# Mutating a minibinder against an actinomycete Tyr recombinase domain

The target is a Tyr recombinase domain-containing protein from Actinomycetes.

Target sequence: MAARSQARTAKETAQDRYPRPVVSTAEAEWIWRQLSVQAMEDGAKPETVRLAVVVGLARASGARYGGLLRCRLSALDLDSGWVTIEHGKHRVPRRHGLDRGTVLVLRRWLRVRQELCAELEGSVPDALLLTVHHTHDNGVTVVAGLPITRQGLVLSWRRFVHRTNARYAGRRPPLPTRFEQVRRVWDT

Starting binder: MGLDLTDEDLEDMSMAHKREYLKERGFNVDKFSDDEIDDILFQYLEGPQTPEAYEAFRRSFEK

Predicted structure:
């Protein structure tokens, strides 16, 4: 039996399926503001802009990584401020409104994305979220601009957590180690 | 291949686990700093989609 007590209510027992607690709305909004500001700075790293898109879309839609990874360029209507996300194992499409901050981050990502794809020799991928690192060595090239993996998104979050915790050490509590703890704030 | 790490695995990996994961996949991990190992693991898991791409990425670090 886990260290967590079985004396808890059925609701508390069901919440043990999410072994880490959901963060407050204020914490989730703080995280969004950190990433959106960083993504809009001059010289923002492509990795940071991409993570801001991930968080911004999750904030707008409650989407899990699977829905975000399936997202295509054609899912965006930035002029009207909409995105379509396929949710859950049944891939139910739902249309979500995007606030101005999220649209700005997405427009910056699309410019980054266009630059990444300018180096490709073939067809441009239509996945929204792409890799941002090139590897050139040993007669074989692994170029940026390929659809990102789930593991890449998980590690991108962990890298953000690590650098943010280092930056704010002693001035605030550590960030949640799993993105799911933040996403659940917006999963309504 | 080495792509069946769970989200919890990725979240909880110590530096020793990261080095062993890469070493098991043919990387010479001893010549890299902790920061370099983090970058290598991120790039390795972020993008390659085929066994050939994984091997090409690995070879880029043999020098």
């Amino acid at each position: 039996m886990a260290a967590r007590s079985q004396a808890r209510t059925a609701k508390e027992t069901a919440q043990d399926r999410y072994p880490r607690p959901v963060v407050s709305t204020a914490e989730a909004e703080w995280i969004w503001r950190q990433l959106s500001v960083q993504a809009m700075e001059d010289g923002a790293k492509p990795e940071t802009v991409r993570l801001a898109v991930v968080v911004g879309l999750a904030r707008a839609s409650g989407a899990r990584y699977g829905g975000l990874l399936r997202c295509r360029l054609s899912a965006l209507d930035l002029d009207s401020g909409w995105v379509t996300i396929e949710h859950g194992k049944h891939r139910v499409p739902r249309r979500h409104g995007l606030d101005r901050g999220t649209v700005l981050v997405l427009r910056r990502w699309l410019r980054v994305r266009q630059e990444l794809c300018a180096e490709l020799e073939g067809s441009v991928p239509d996945a929204l979220l792409l890799t941002v690192h090139h590897t050139h060595d040993n007669g074989v090239t692994v170029v940026a601009g390929l659809p990102i993996t789930r593991q890449g998104l998980v590690l991108s979050w962990r890298r953000f957590v690590h650098r943010t915790n280092a930056r704010y050490a002693g001035r605030r509590p550590p960030l949640p180690t799993r993105f799911e703890q933040v996403r659940r704030v917006w999963d309504t | 291949m080495g792509l069946d790490l769970t989200d919890e695995d990725l979240e909880d990996m110590s530096m020793a686990h990261k080095r062993e994961y890469l070493k098991e996949r043919g990387f010479n991990v001893d010549k890299f700093s902790d920061d370099e190992i983090d970058d290598i693991l991120f790039q390795y898991l972020e993008g390659p989609q085929t066994p050939e791409a994984y091997e090409a990425f690995r070879r880029s670090f043999e020098k």

Every complex described here is a computed model, and every binding outcome is a prediction rather than a measurement.

## Round 1

The starting binder, our first reference, receives H17→E in helix 2, where the histidine has no steady target contact. Predicted affinity falls. The variant has no reliable docking position, and the contacts do not explain why.

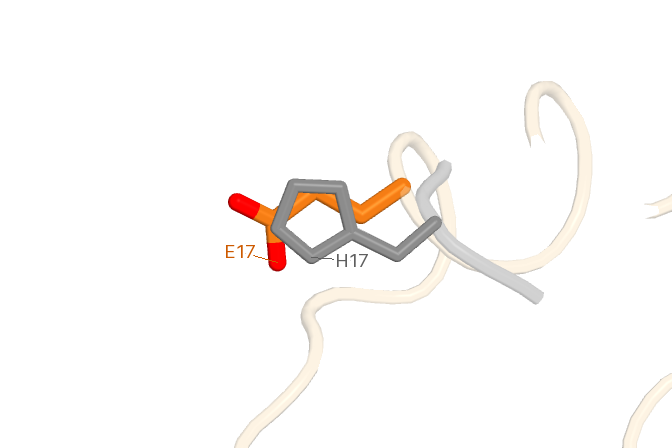
H17→E on the reference pose, with no target residue near enough to draw; close-ups show old side chains gray, new ones orange and target residues blue. In every panel, a dashed line is a polar contact in that particular model; the text follows the consensus of the predictions, so the two can differ.

## Round 2

This round combines F42→E, E46→N and S60→Y. In helix 3, F42 nestles against target E47, H133, G152, L155, S156 and R159, while E46 salt-bridges target R50 and hydrogen-bonds with V132 and T149. S60 only grazes target T135 and D137.

The variant ranks worse, and its placement is uncertain. Losing the aromatic ring or the salt bridge could each be responsible.

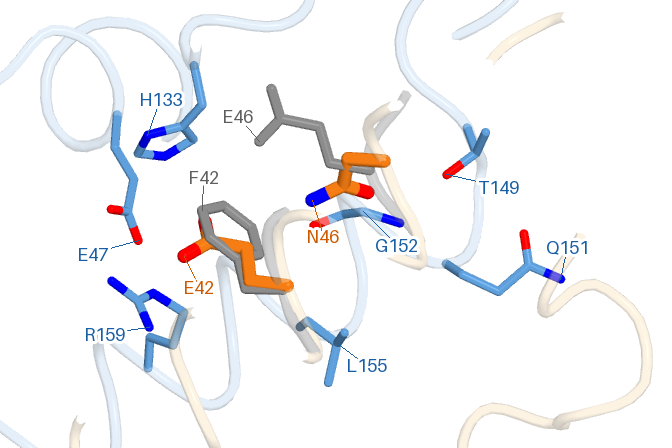
F42→E and E46→N on the reference pose, near target E47, H133, T149, L155 and R159.

## Round 3

F42→A and E46→N alter the same two residues, alongside Q43→R, whose glutamine rests on target H133. Predicted affinity falls sharply, with no dependable pose. Alanine probably leaves the ring's space empty, and asparagine cannot supply the charge that pairs with target R50.

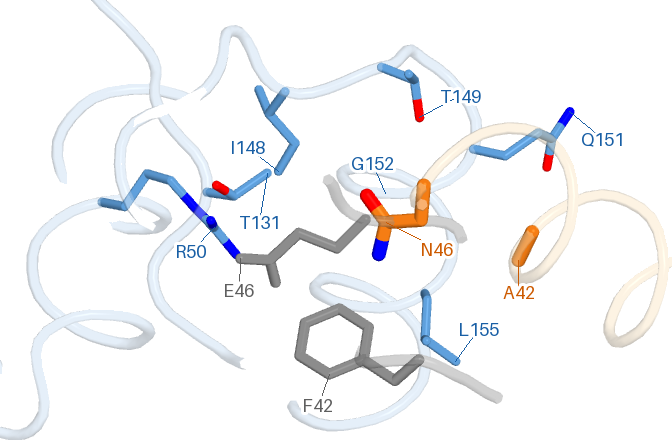
F42→A and E46→N with target R50, T131, T149 and L155.

## Round 4

Next come L45→A, F61→L and K63→M. L45 lies against target L155 and makes a backbone hydrogen bond to T149. F61 has no lasting contact, and K63 brushes target N138.

By the model, this variant is less likely to bind, and it docks ambiguously. Lost leucine packing is a plausible cause, though not an isolated one.

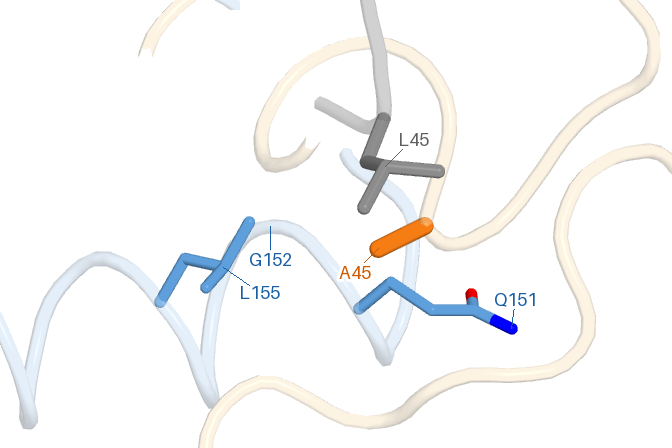
L45→A on the reference pose, beside target Q151, G152 and L155.

## Round 5

D39→N neutralizes a helix 3 aspartate that salt-bridges target R159. The mutation is expected to enhance affinity, and the variant becomes the reference. N39 hydrogen-bonds to the same arginine, so a neutral polar partner seems sufficient, although that does not explain the gain.

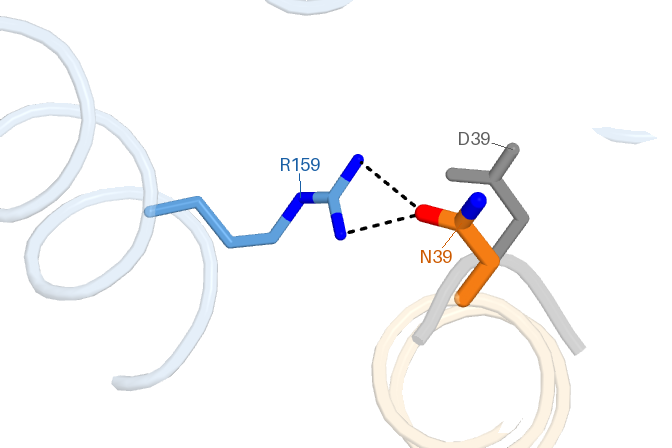
D39→N next to target R159.

## Round 6

D7→M, L45→H and P48→H replace, respectively, a salt bridge partner of target R150, the leucine against target L155 and a loop proline touching target L146. The variant ranks far worse, without a well-defined complex. Lost charge pairing, poorer hydrophobic packing or an altered loop could all contribute.

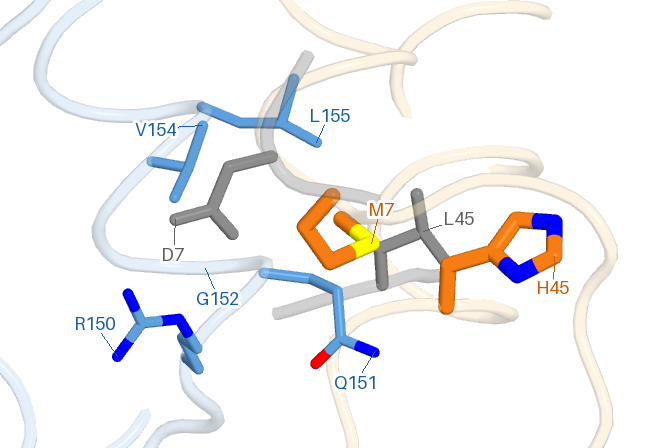
D7→M and L45→H on the reference pose, with target R150, Q151, V154 and L155.

## Round 7

The mutations are D12→I, L45→Q and Q49→K. Of the old residues, only L45 steadily touches the target, at T149 and L155. Predicted affinity drops steeply, and no trustworthy pose emerges. Suspicion falls on the polar glutamine replacing a hydrophobic contact, but the other two are not cleared.

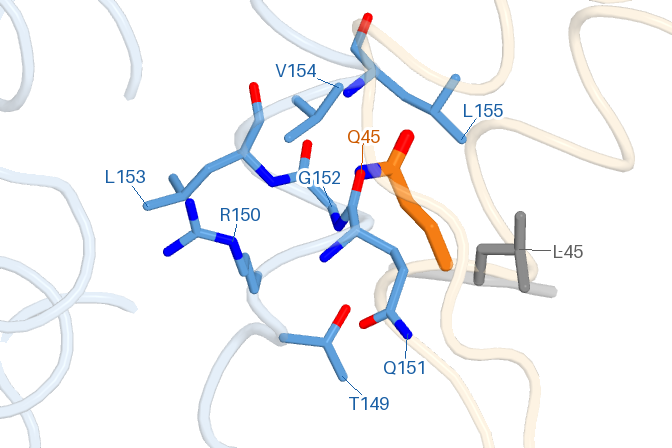
L45→Q on the reference pose, beside target residues T149 through L155.

## Round 8

E20→Q changes a residue with no regular contact, N39→I replaces the hydrogen-bond partner of target R159, and E46→D shortens the acid paired with target R50.

The model makes binding much less likely and cannot place the binder with confidence. Isoleucine's side chain cannot hydrogen-bond, and aspartate may not reach as far as glutamate does.

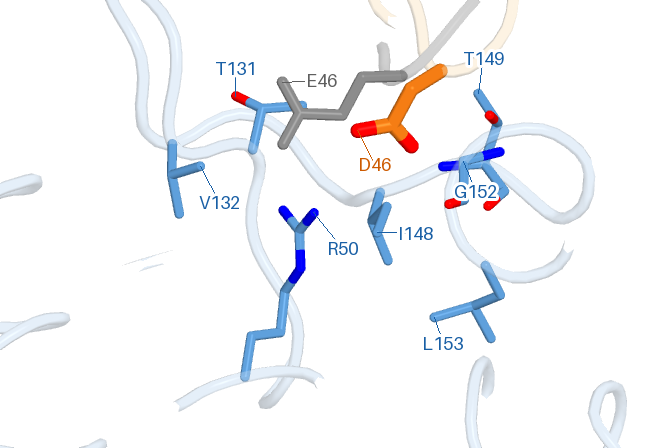
E46→D on the reference pose, near target R50, T131, V132 and T149.

## Round 9

K18→E, D38→L and Q43→R go in together. In the current reference, K18 and Q43 have no steady target contact, and D38 just skims target R159. Predicted affinity rises substantially, making this the new reference.

E18 salt-bridges target R158, L38 leans on target H162, and R43 meets target H133. The pose shifts, with binder D12 gaining a salt bridge to target R20 and binder E11 losing one to R178. An acid facing arginine and added nonpolar contact both make chemical sense, but the credit cannot be divided.

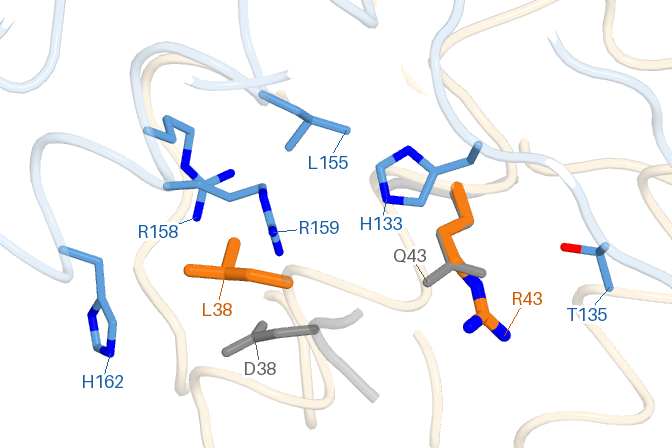
D38→L and Q43→R with target H133, R158, R159 and H162.

## Round 10

G47→A adds a methyl group in the loop after helix 3, where glycine lightly touches target T131, P147 and T149. It is expected to reduce affinity greatly, and the pose becomes uncertain. Such faint contacts offer no clear explanation.

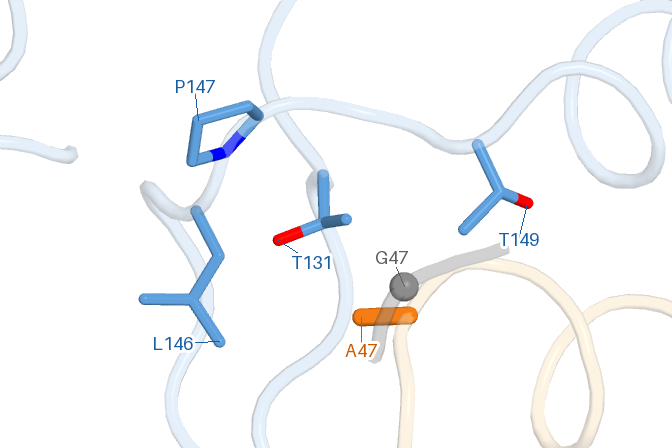
G47→A near target T131, L146, P147 and T149.

## Round 11

L45→N is tested alone, replacing a leucine that sits against target Q151 and L155 and bonds to T149 through its backbone. The variant ranks far worse.

N45 still touches these residues and adds a hydrogen bond to the backbone of target G152. However, neighboring binder E46 loses its backbone hydrogen bonds with target T149. Polar contacts apparently cannot substitute for leucine's hydrophobic fit.

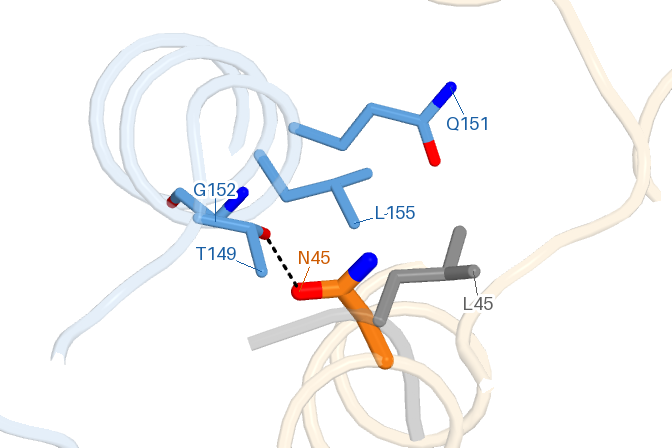
L45→N among target T149, Q151, G152 and L155.

## Round 12

N39→D restores the original partner of target R159, joined by A56→V and R59→M in helix 4. A56 hardly reaches target V140 and V142, while R59 touches V140 and hydrogen-bonds to the backbone of target N138. Predicted affinity rises, and this variant takes over as the reference.

D39 regains its salt bridge. V56 settles against target T135, V140 and V142, and M59 against D137, N138 and V140. Since asparagine was favored at 39 in round 5, better coverage of the target's valine-bearing strand is the likelier source of the gain.

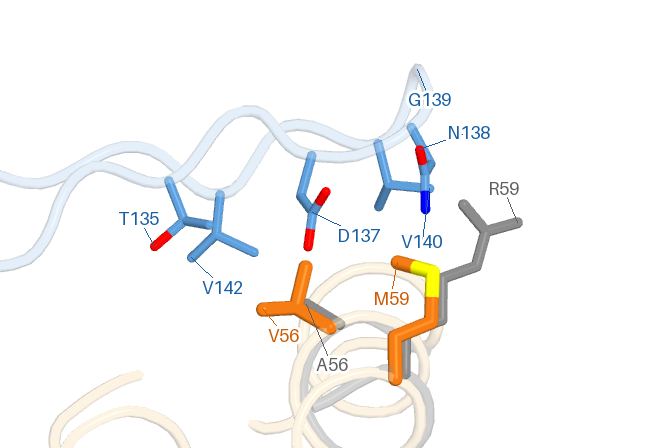
A56→V and R59→M with target T135, D137, N138, V140 and V142.

## Round 13

D39→L replaces the acid paired with target R159, F42→L the ring beside target H133 and L155, and V56→I the valine on target V140 and V142. By the model, binding becomes far less likely, with no settled pose. Losing the salt bridge or the ring's broad surface may matter, and isoleucine's effect cannot be separated.

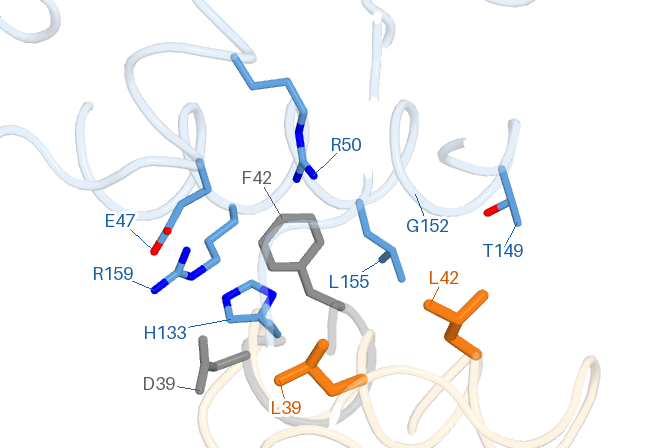
D39→L and F42→L on the reference pose, near target E47, H133, L155 and R159.

## Round 14

Here the mutations are L5→I, L38→F and L45→N. L5 makes a backbone hydrogen bond to target Q151, L38 contacts target H162, and L45 contacts target L155. Predicted affinity falls a long way.

I5 loses steady contact, F38 lies against target L155, R158 and R159 instead, and binder D35 loses target H162 and R163. N45 stays in contact, but given round 11, it could account for much of the decline.

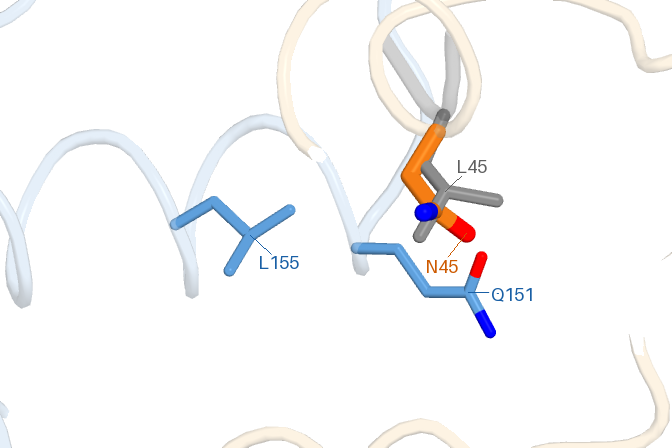
L45→N beside target Q151 and L155.

## Round 15

G47→T revisits the loop glycine, now grazing target T131 and T149. Predicted affinity is essentially unchanged, so the reference stays. T47 brushes those residues plus target V142, V143 and L146. Because threonine is tolerated, bulk alone is unlikely to explain alanine's result in round 10, though the reference has changed since.

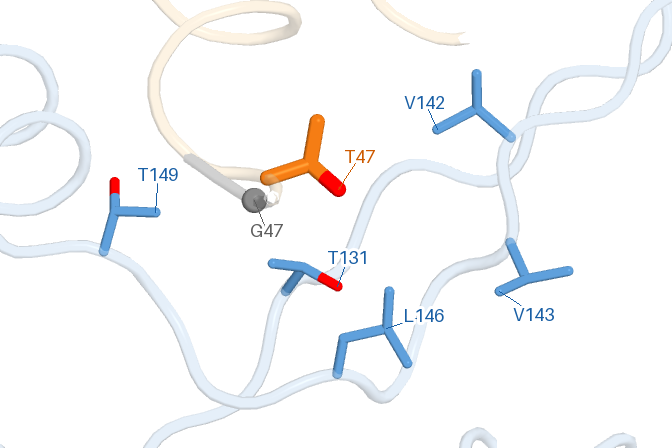
G47→T near target T131, V142, V143, L146 and T149.

## Round 16

L5→V and L38→K replace the leucines contacting target Q151 and H162, while F42→W enlarges the ring between target H133 and L155. Together they are expected to reduce affinity markedly.

V5 and K38 scarcely touch their former partners. W42 gains target V132 but loses S156, and binder D35 again loses target H162 and R163. Lysine may be unwelcome on this arginine-rich helix, and tryptophan may fit less well.

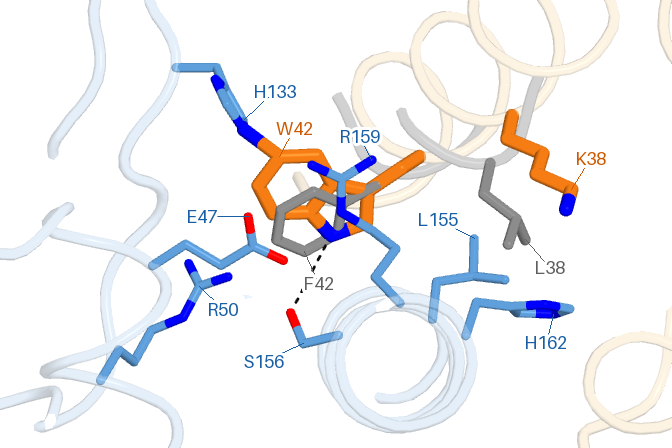
L38→K and F42→W with target E47, H133, L155, S156, R159 and H162.

## What this target wants from a binder

The best design comes from round 12. It ranks far better than the start, has a confidently modeled interface, and carries K18→E, D38→L, Q43→R, A56→V and R59→M.

Final binder: MGLDLTDEDLEDMSMAHEREYLKERGFNVDKFSDDEILDILFRYLEGPQTPEAYEVFRMSFEK

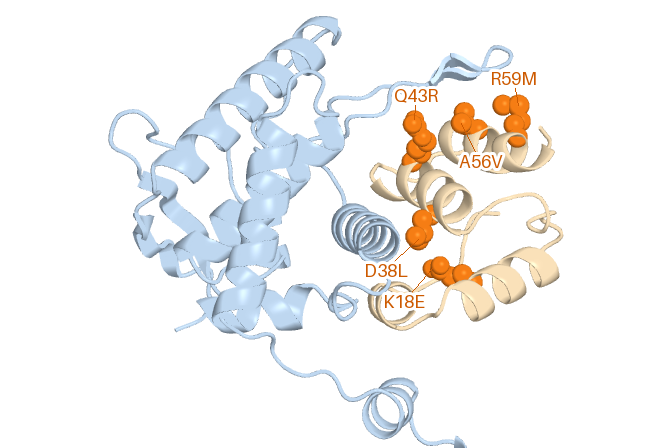
The final complex, with the target pale blue, the binder pale orange and side chains that differ from the start as orange spheres.

The predictions favor a helix 3 core of phenylalanine at binder position 42 and leucine at 45, both against target L155, with glutamate at 46 reaching target R50. Every variant altering these ranks lower, though only L45→N is tested alone.

Around that core, the favored design answers target arginines with acids: D7 for R150, D12 for R20 and R178, E18 for R158, and D35 for R163. Position 39 accepts aspartate or asparagine opposite target R159. Nonpolar L38 covers target H162, V56 and M59 cover the patch around target V140, and R43 rests on target H133.

The predictions argue against polar or small residues at 45, alanine at 47 and glutamate at 17. On weaker evidence from combined mutations, they also disfavor resizing F42, shortening E46, a hydrophobic residue at 39, and lysine or phenylalanine at 38.